The target is the chromosome partitioning protein ParB from Halobacteriovorax sp. JY17.

Target sequence: MTYHQKNDKIREISLFMLSKAMGNKKEHTHSIGLNGKKYTWVVKTIWELSKDLEPFDFKVSNFSGFNEDCWFGDRFKPTINKVLEHYQKIQNANFDFPIILGEDGRIMDGIHRICKAHLEGKKTIKAVQFIKDPGPDSIEDL

Starting minibinder: MTEAERIRALKQQLQATSLQLQKIHAEIDAYDEAAAKYGGSDDTDAEIQERAATKRLMREFNRIVAEGKDITNLKDIDKMLDRLAALMDQ

Co-folded model of the target and the binder:
Amino acid sequence: MTYHQKNDKIREISLFMLSKAMGNKKEHTHSIGLNGKKYTWVVKTIWELSKDLEPFDFKVSNFSGFNEDCWFGDRFKPTINKVLEHYQKIQNANFDFPIILGEDGRIMDGIHRICKAHLEGKKTIKAVQFIKDPGPDSIEDL
Amino acid sequence: MTEAERIRALKQQLQATSLQLQKIHAEIDAYDEAAAKYGGSDDTDAEIQERAATKRLMREFNRIVAEGKDITNLKDIDKMLDRLAALMDQ
Repeated sequence: MTYHQKNDKIREISLFMLSKAMGNKKEHTHSIGLNGKKYTWVVKTIWELSKDLEPFDFKVSNFSGFNEDCWFGDRFKPTINKVLEHYQKIQNANFDFPIILGEDGRIMDGIHRICKAHLEGKKTIKAVQFIKDPGPDSIEDL
Repeated sequence: MTEAERIRALKQQLQATSLQLQKIHAEIDAYDEAAAKYGGSDDTDAEIQERAATKRLMREFNRIVAEGKDITNLKDIDKMLDRLAALMDQ
């Protein structure tokens, strides 16, 4: 191989590795739109900040989002495979971890746990709630 | 550029990629640790398996680049590139 061919090979290998690594960098986020801006929190950070909050019993019937589109939007079609992915996430949901509410009562994490609780006929699940929301990880214009 | 300069430049590109992969690997590990301790993950089995396989690939890439840090000839660069290219087939 020439020097340029070795360079091209390195770029090919590096792009493959970085693309695969970035595709597996699971960065679950929670976002809200407010006043023409999109506020985004990284859920891992929300998990860490919630660890010392006091758990309470959250009524599953208080969740108003069963008729909301929280998963698909414009980005994904609700194909059979996408629905099955969410179904498996519901099946894997772990009640040992409380759902996390923002200061206004919105669900920051735990939609699949609420879905599982609903399907099992549970009246309550464990929840924690921020008294004041942590600062967002990013802010974008809409 | 001299041949020595070309070899150094080729190694530096791979080393830069290795550093980026180490940072991503650490971020993935931080996610897995936080999920286990505080948040609970509802990831599918396929997602978990693919993430673990990707971490193995990143470790192998980083190992091969580290073993090649003292390479001084183009023949050994080609051997290292062949080993790295084989990772794309896994």

All structures and binding outcomes described here are computational predictions, and none has been measured.

## Mutant 1

Leu10→Arg/Leu14→Gln/Glu27→Leu alters the binder's first helix. Leu10 sits among ParB's Tyr3, Lys6, Asn7 and Ile10, Leu14 touches the same isoleucine, and Glu27 forms a salt bridge with ParB Lys25. The predicted loss is large, and the starting design remains the baseline. The mutant cannot be placed reliably, so its contacts are unknown. Polar groups in a hydrophobic patch and the missing charge pair could both contribute.

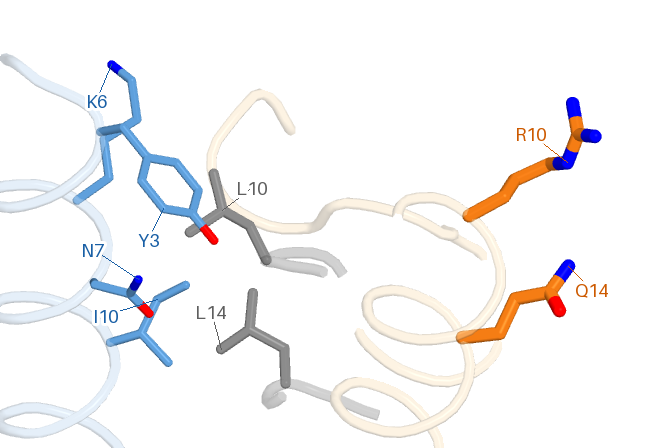
Leu10→Arg/Leu14→Gln overlaid on the baseline pose near ParB's Tyr3, Lys6, Asn7 and Ile10, with old side chains gray, new ones orange and target residues blue. Dashes in these pictures mark polar contacts in a single prediction; the text counts only contacts that most of the models share.

## Mutant 2

In Gly39→Ile/Asp43→Arg, the original glycine grazes ParB's Trp47, Phe97, Asp109 and Arg113, while the loop aspartate makes a backbone hydrogen bond to ParB Asn92. The prediction is essentially unchanged, and the baseline stays. Ile39 rests against ParB's Trp47 and Arg113, and Arg43 keeps the bond, which needs no particular side chain. Losses elsewhere, including binder Tyr38's contact with ParB Lys51, may offset the added packing.

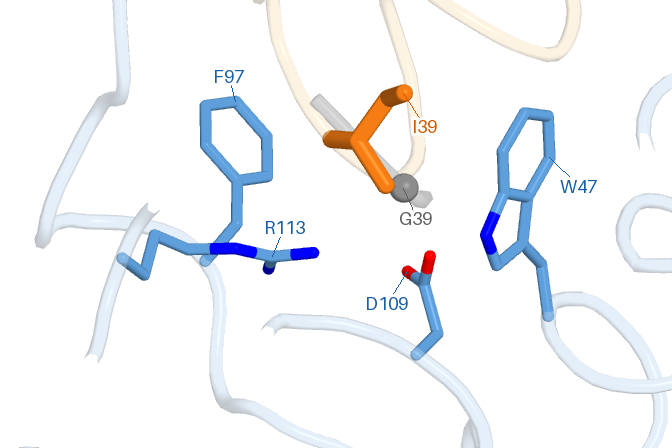
Gly39→Ile beside ParB's Trp47, Phe97, Asp109 and Arg113.

## Mutant 3

Ile28→Met/Leu57→Gln replaces a first-helix residue lying against ParB's Asn24 and Lys25 and a second-helix residue lying against its Lys20. The modelled interface improves, and this mutant becomes the baseline. Met28 keeps the same partners, while Gln57 adds a hydrogen bond to ParB Lys20. Binder Arg51 now bonds to the target backbone at Asn24 and Lys25. Glutamine plausibly suits a lysine because it can both lie along the chain and accept a bond from its tip, although neither substitution is tested alone.

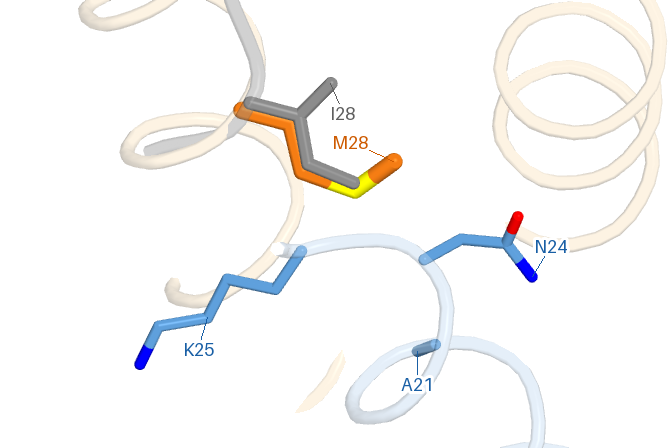
Ile28→Met with ParB's Ala21, Asn24 and Lys25.

## Mutant 4

Ala9→Phe/Ala36→Val/Lys37→Trp enlarges three peripheral binder residues, the first just reaching ParB Tyr3 and the others ParB Phe97. The mutant comes out behind in the prediction and is dropped. The new side chains still only brush those rings, and binder Arg51 loses its bond to ParB Lys25. The added hydrophobic surface probably stays exposed, with little to gain from the target.

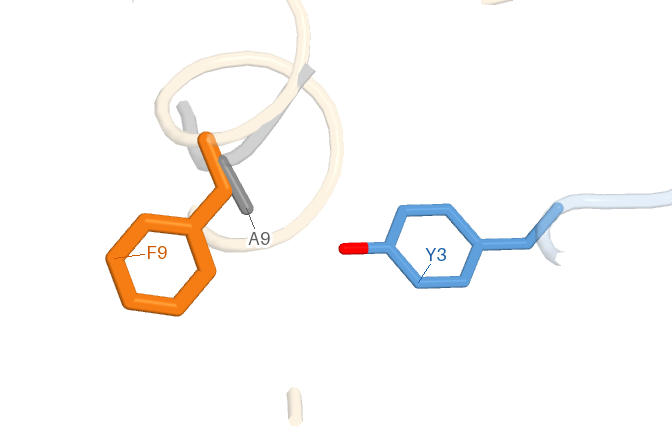
Ala9→Phe near ParB Tyr3.

## Mutant 5

Gln13→Asp/Leu21→Gln changes two first-helix contacts. Gln13 hydrogen-bonds to ParB Asn7 and touches its Ile10, and Leu21 covers ParB's Met17 and Leu18. There is no appreciable predicted change, so the baseline stands. Asp13 all but loses its partners, and Gln21 keeps only the methionine. Neither original side chain therefore seems essential.

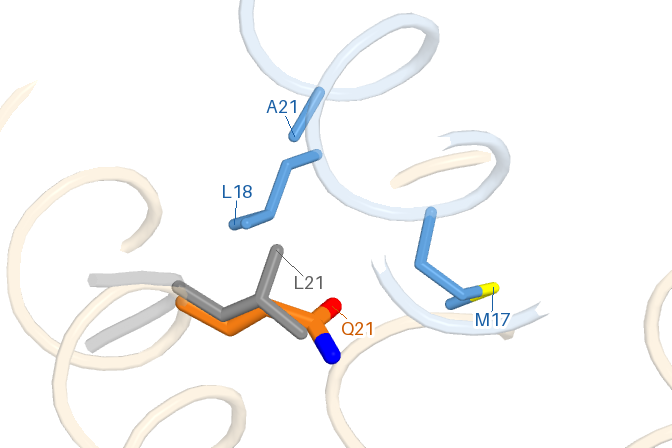
Leu21→Gln facing ParB's Met17, Leu18 and Ala21.

## Mutant 6

Arg6→Gln/Ala30→Pro replaces an arginine resting on ParB Tyr3 and an alanine at the edge of ParB Lys44. The pair is predicted to destabilize the complex and is not kept. Gln6 still meets the tyrosine, but binder Arg51 loses its bond to ParB Asn24. Proline is the likelier cause, since it lacks the amide hydrogen that a helix needs.

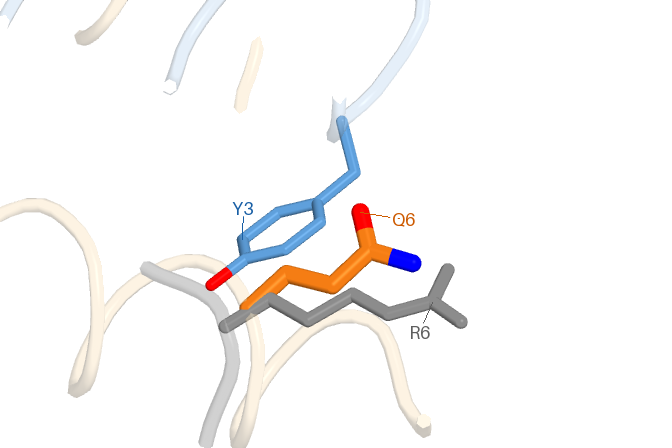
Arg6→Gln next to ParB Tyr3.

## Mutant 7

Leu21→Phe/Glu27→Lys/Asp45→Phe affects the packing against ParB's Met17 and Leu18, the salt bridge to its Lys25, and a marginal contact with its Gln88 and Asn92. The modelled interface deteriorates, leaving the baseline in place. Phe21 retains both partners, Phe45 finds no lasting one, and Lys27 puts a positive charge beside ParB Lys25. Exchanging attraction for repulsion is the simplest explanation, though the phenylalanines may contribute.

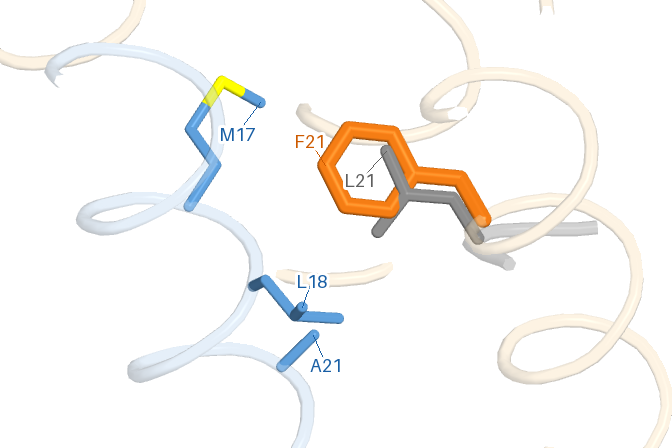
Leu21→Phe with ParB's Met17, Leu18 and Ala21.

## Mutant 8

Thr17→Ser/Ile24→Arg/Glu27→Pro spans the middle of the first helix. Thr17 bonds to ParB Ser14 and touches its Leu18, Ile24 nestles among ParB's Ala21, Met22 and Lys25, and Glu27 pairs with that lysine. The mutant falls far behind in the prediction and is discarded. Ser17 keeps only the hydrogen bond, Arg24 reaches only the methionine, and Pro27 has no stable partner. Thinner packing, a lost salt bridge and a strained helix probably compound one another.

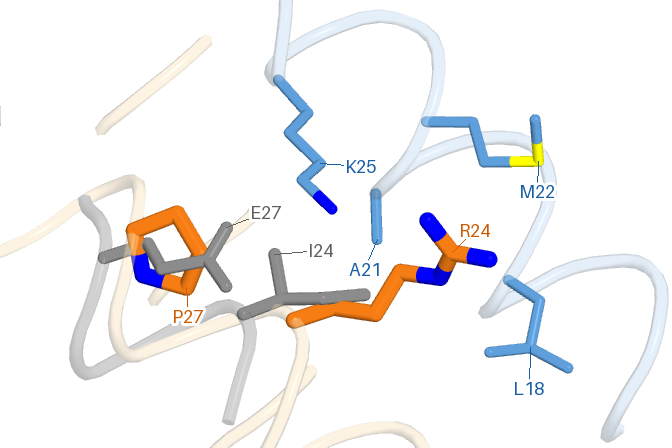
Ile24→Arg/Glu27→Pro opposite ParB's Leu18, Ala21, Met22 and Lys25.

## Mutant 9

In Tyr38→Lys/Thr54→Ser, the outgoing tyrosine lies against ParB's Trp47, Glu48 and Lys51, and the threonine touches ParB Lys20 and hydrogen-bonds to its Asn24. The result is a predicted loss, and the baseline holds. Lys38 meets ParB His28 instead, while Ser54 touches the asparagine without bonding. Binder Tyr31 also leaves ParB Trp47, suggesting that the aromatic cluster loosens when one ring is removed.

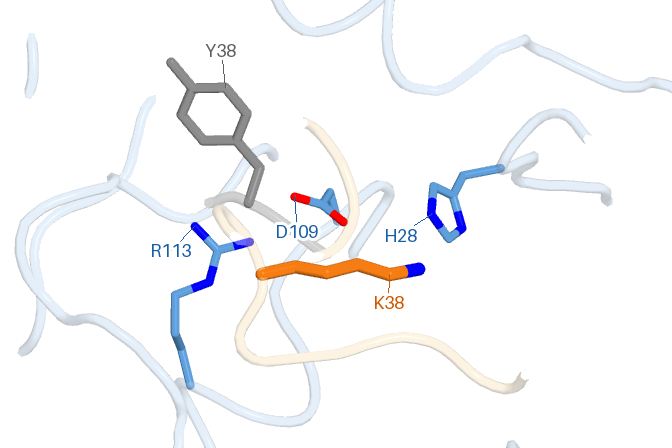
Tyr38→Lys near ParB's His28, Asp109 and Arg113, with the baseline overlaid on the new pose.

## Mutant 10

Ala34→Glu/Thr54→Ala changes an alanine that touches ParB Lys44 and the threonine that engages ParB's Lys20 and Asn24. The combination is predicted to destabilize the complex and is set aside. Glu34 adds contact with ParB Trp47, but binder Tyr31 loses both that tryptophan and ParB His28. Ala54 gives up the lysine contact and the hydrogen bond. Either displacement of the tyrosine or removal of the threonine could be responsible.

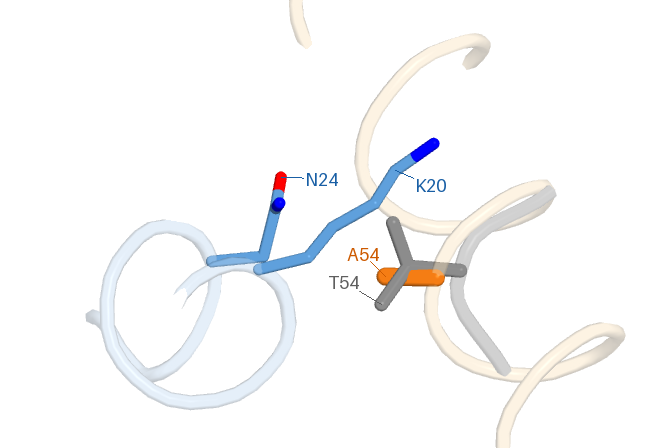
Thr54→Ala beside ParB's Lys20 and Asn24, with the baseline overlaid on the new pose.

## Mutant 11

Tyr31→Pro/Glu50→Trp/Asp78→Glu involves all three helices. Tyr31 bonds to ParB His28 and leans on its Trp47, while Glu50 and Asp78 form salt bridges with ParB's Lys20 and Lys6, respectively. The modelled interface deteriorates sharply, and the mutant is rejected. The binder shifts, with Pro31 making no sustained contact, Trp50 meeting ParB's Lys20 and Asn24, and Glu78 turning to ParB Met1. These contacts apparently cannot compensate for a lost ring, lost salt bridges and a proline within a helix.

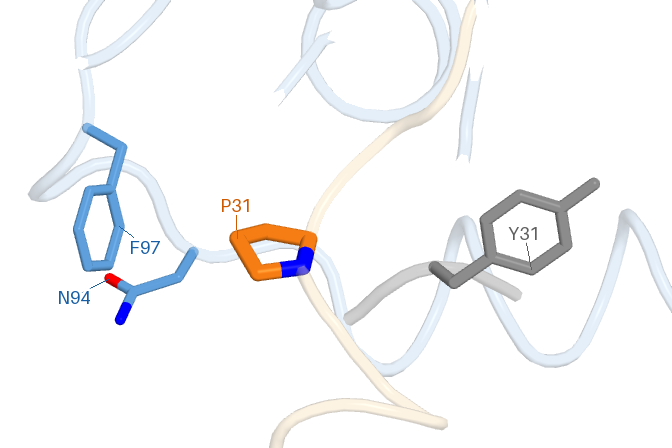
Tyr31→Pro with ParB's Asn94 and Phe97, the baseline overlaid on the new pose.

## Mutant 12

Arg6→Val/Leu14→Tyr/Leu21→Val varies the residues that rest on ParB's Tyr3, its Ile10, and its Met17 and Leu18. The mutant is about level in the prediction and is not adopted. Val6 and Tyr14 keep their partners, whereas the shorter Val21 scarcely reaches its own. These positions appear to tolerate some variation in size.

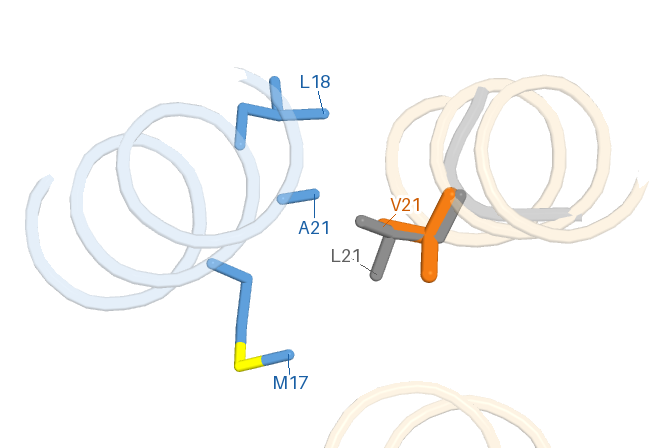
Leu21→Val opposite ParB's Met17, Leu18 and Ala21.

## Mutant 13

Leu10→Tyr/Tyr38→Arg replaces the leucine among ParB's Tyr3, Lys6, Asn7 and Ile10 and the tyrosine against its Trp47, Glu48 and Lys51. A predicted loss follows, so the baseline is retained. In a shifted pose, Tyr10 loses the asparagine, and Arg38 touches ParB's Trp47 and Phe97 with a backbone bond to its Arg113. Binder Tyr31 and Ala35 both leave the tryptophan. The resemblance to mutant 9 suggests that Tyr38 helps position this end of the helix.

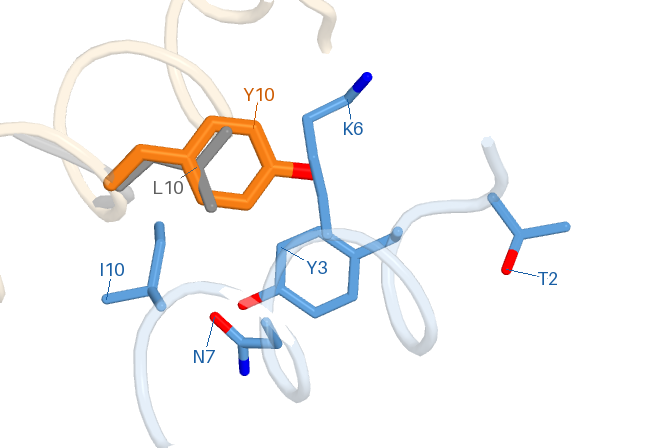
Leu10→Tyr among ParB's Tyr3, Lys6, Asn7 and Ile10, with the baseline overlaid on the new pose.

## Mutant 14

Leu21→Gly/Ala30→Arg/Tyr31→Trp removes the side chain covering ParB's Met17 and Leu18, lengthens one near its Lys44, and enlarges the ring against its His28 and Trp47. The mutant comes out behind in the prediction and goes no further. Trp31 spreads over ParB's Lys26, His28, Lys44 and Trp47 but lacks the tyrosine's hydrogen bond, and Arg30 stays marginal. Gly21 may cost both packing and helix stability.

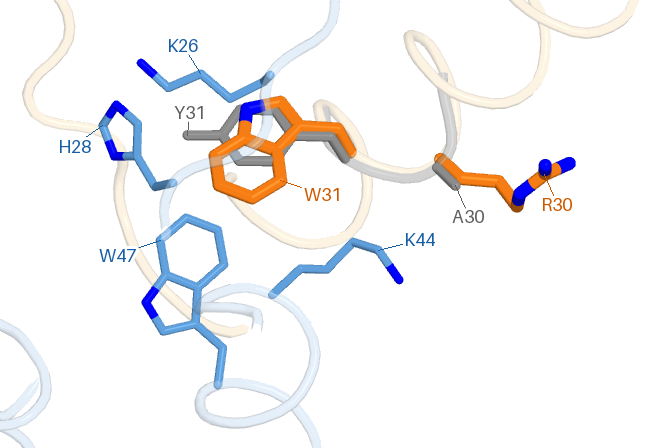
Ala30→Arg/Tyr31→Trp with ParB's Lys26, His28, Lys44 and Trp47.

## Mutant 15

In Gln20→Glu/Asp42→Thr/Ile77→Phe, the original glutamine touches ParB Leu18, the loop aspartate touches ParB Lys89, and the third-helix isoleucine only skims ParB Lys6. Together the substitutions are predicted to stabilize the complex, and all enter the baseline. Glu20 keeps its contact, Thr42 adds ParB Ala93 and a backbone bond to ParB Asn92, and Phe77 settles against ParB's Lys6 and Ile10. Binder Leu81 and Ala85 also gain ParB Ile13. A better-seated loop and fuller hydrophobic packing are both plausible causes, and their shares cannot be separated.

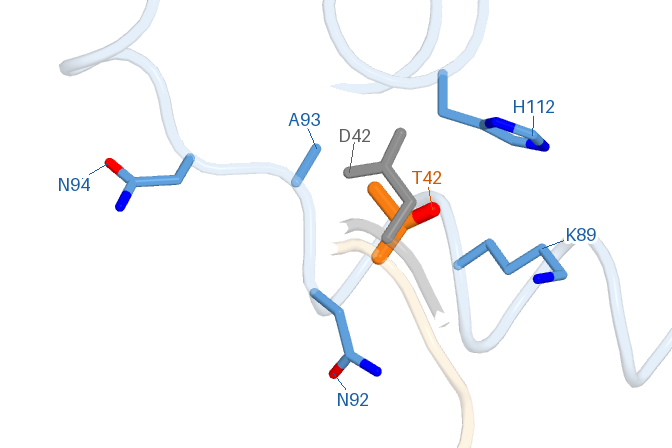
Asp42→Thr near ParB's Lys89, Asn92, Ala93, Asn94 and His112.

## Mutant 16

Thr42→Ile/Asp89→Asn changes the threonine engaging ParB's Lys89, Asn92 and Ala93, along with a binder aspartate that has no regular target partner. The modelled interface deteriorates, and both are reverted. Ile42 loses the backbone bond and nearly all its packing, while binder Asn89 remains unengaged. Position 42 is the probable cause, perhaps because the bulkier, nonpolar isoleucine keeps the loop from seating.

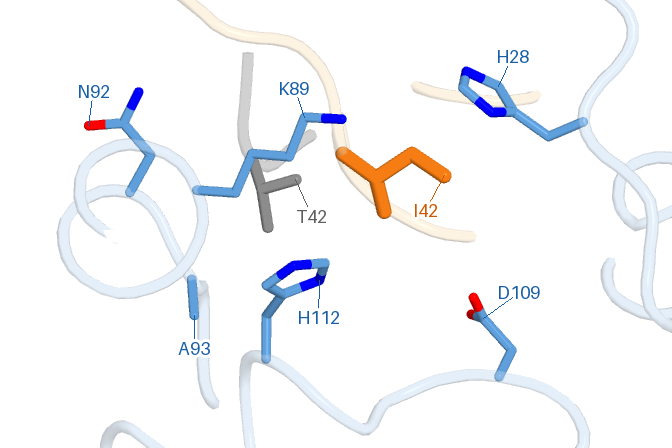
Thr42→Ile with ParB residues including Lys89, Asn92 and Ala93.

## Mutant 17

Arg6→Gln/Asp32→Glu/Asn73→Asp alters the residue on ParB Tyr3 and two that make no consistent target contact. The prediction hardly moves, and the baseline is kept. Gln6 preserves the tyrosine contact, and Glu32 and Asp73 stay off the interface, which probably explains the indifference.

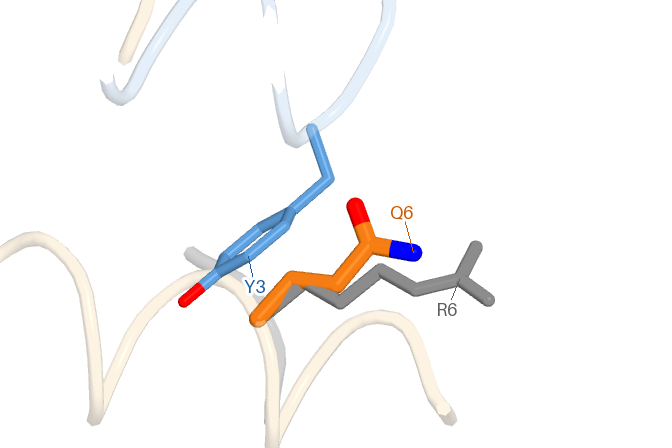
Arg6→Gln against ParB Tyr3.

## Mutant 18

Arg6→Gln/Asn73→Asp repeats the substitutions beside ParB Tyr3 and in the non-contacting loop, leaving binder Asp32 intact. Again there is no clear predicted gain or loss, and the baseline stays. Gln6 still touches the tyrosine. Comparison with mutant 17 suggests that Asp32→Glu matters little, and the tolerance of Gln6 in both points to proline as the liability in mutant 6.

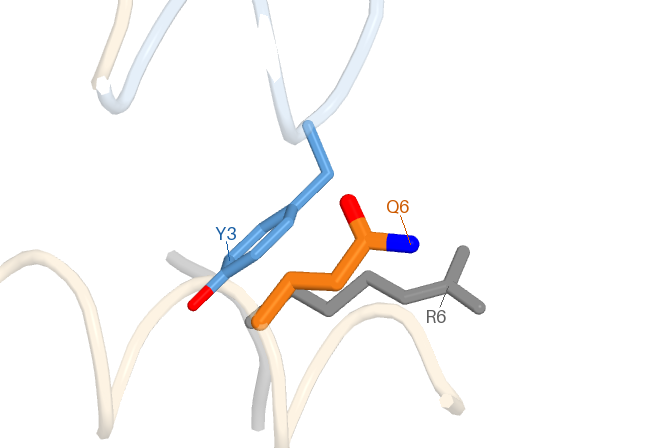
Arg6→Gln alongside ParB Tyr3.

## What the predictions favor

The best design is mutant 15, which carries Gln20→Glu/Ile28→Met/Asp42→Thr/Leu57→Gln/Ile77→Phe. Its interface is confidently modelled, and it shows a large predicted gain over the start.

Final sequence: MTEAERIRALKQQLQATSLELQKIHAEMDAYDEAAAKYGGSTDTDAEIQERAATKRQMREFNRIVAEGKDITNLKDFDKMLDRLAALMDQ

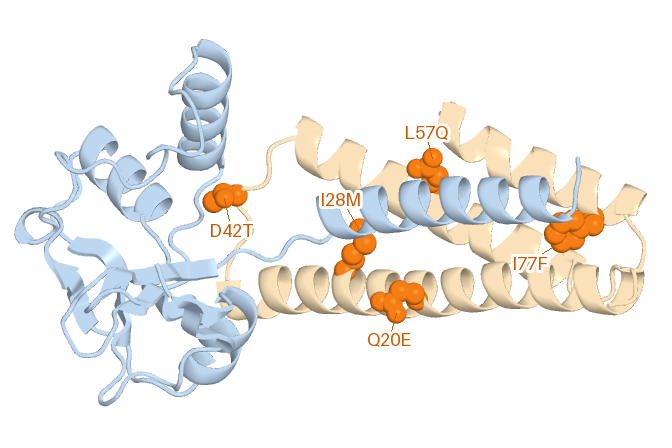
The final complex, with ParB pale blue, the binder pale orange and the side chains that differ from the start as orange spheres.

The predictions favor an unbroken first helix that lays Leu10, Thr17 and Ile24 along ParB from Tyr3 to Lys25, offers Glu27 to that lysine, and sets the aromatic Tyr31 and Tyr38 against ParB Trp47. On the second helix, they favor polar side chains that both pack and hydrogen-bond, with Thr54 and Gln57 facing ParB's Asn24 and Lys20. A compact polar residue at loop position 42 suits ParB's Asn92 region, and hydrophobic bulk at binder positions 77 and 81 suits ParB's Ile10 and Ile13. These assignments are inferences, because the substitutions come in groups.

Binder positions 6, 13 and 43 appear permissive, and position 21 accepts glutamine or valine. The changes to avoid are those that accompany predicted losses: proline in the first helix, removal or reversal of the charge at 27, basic residues at 38, smaller side chains at 54, and hydrophobic bulk that finds no surface to cover.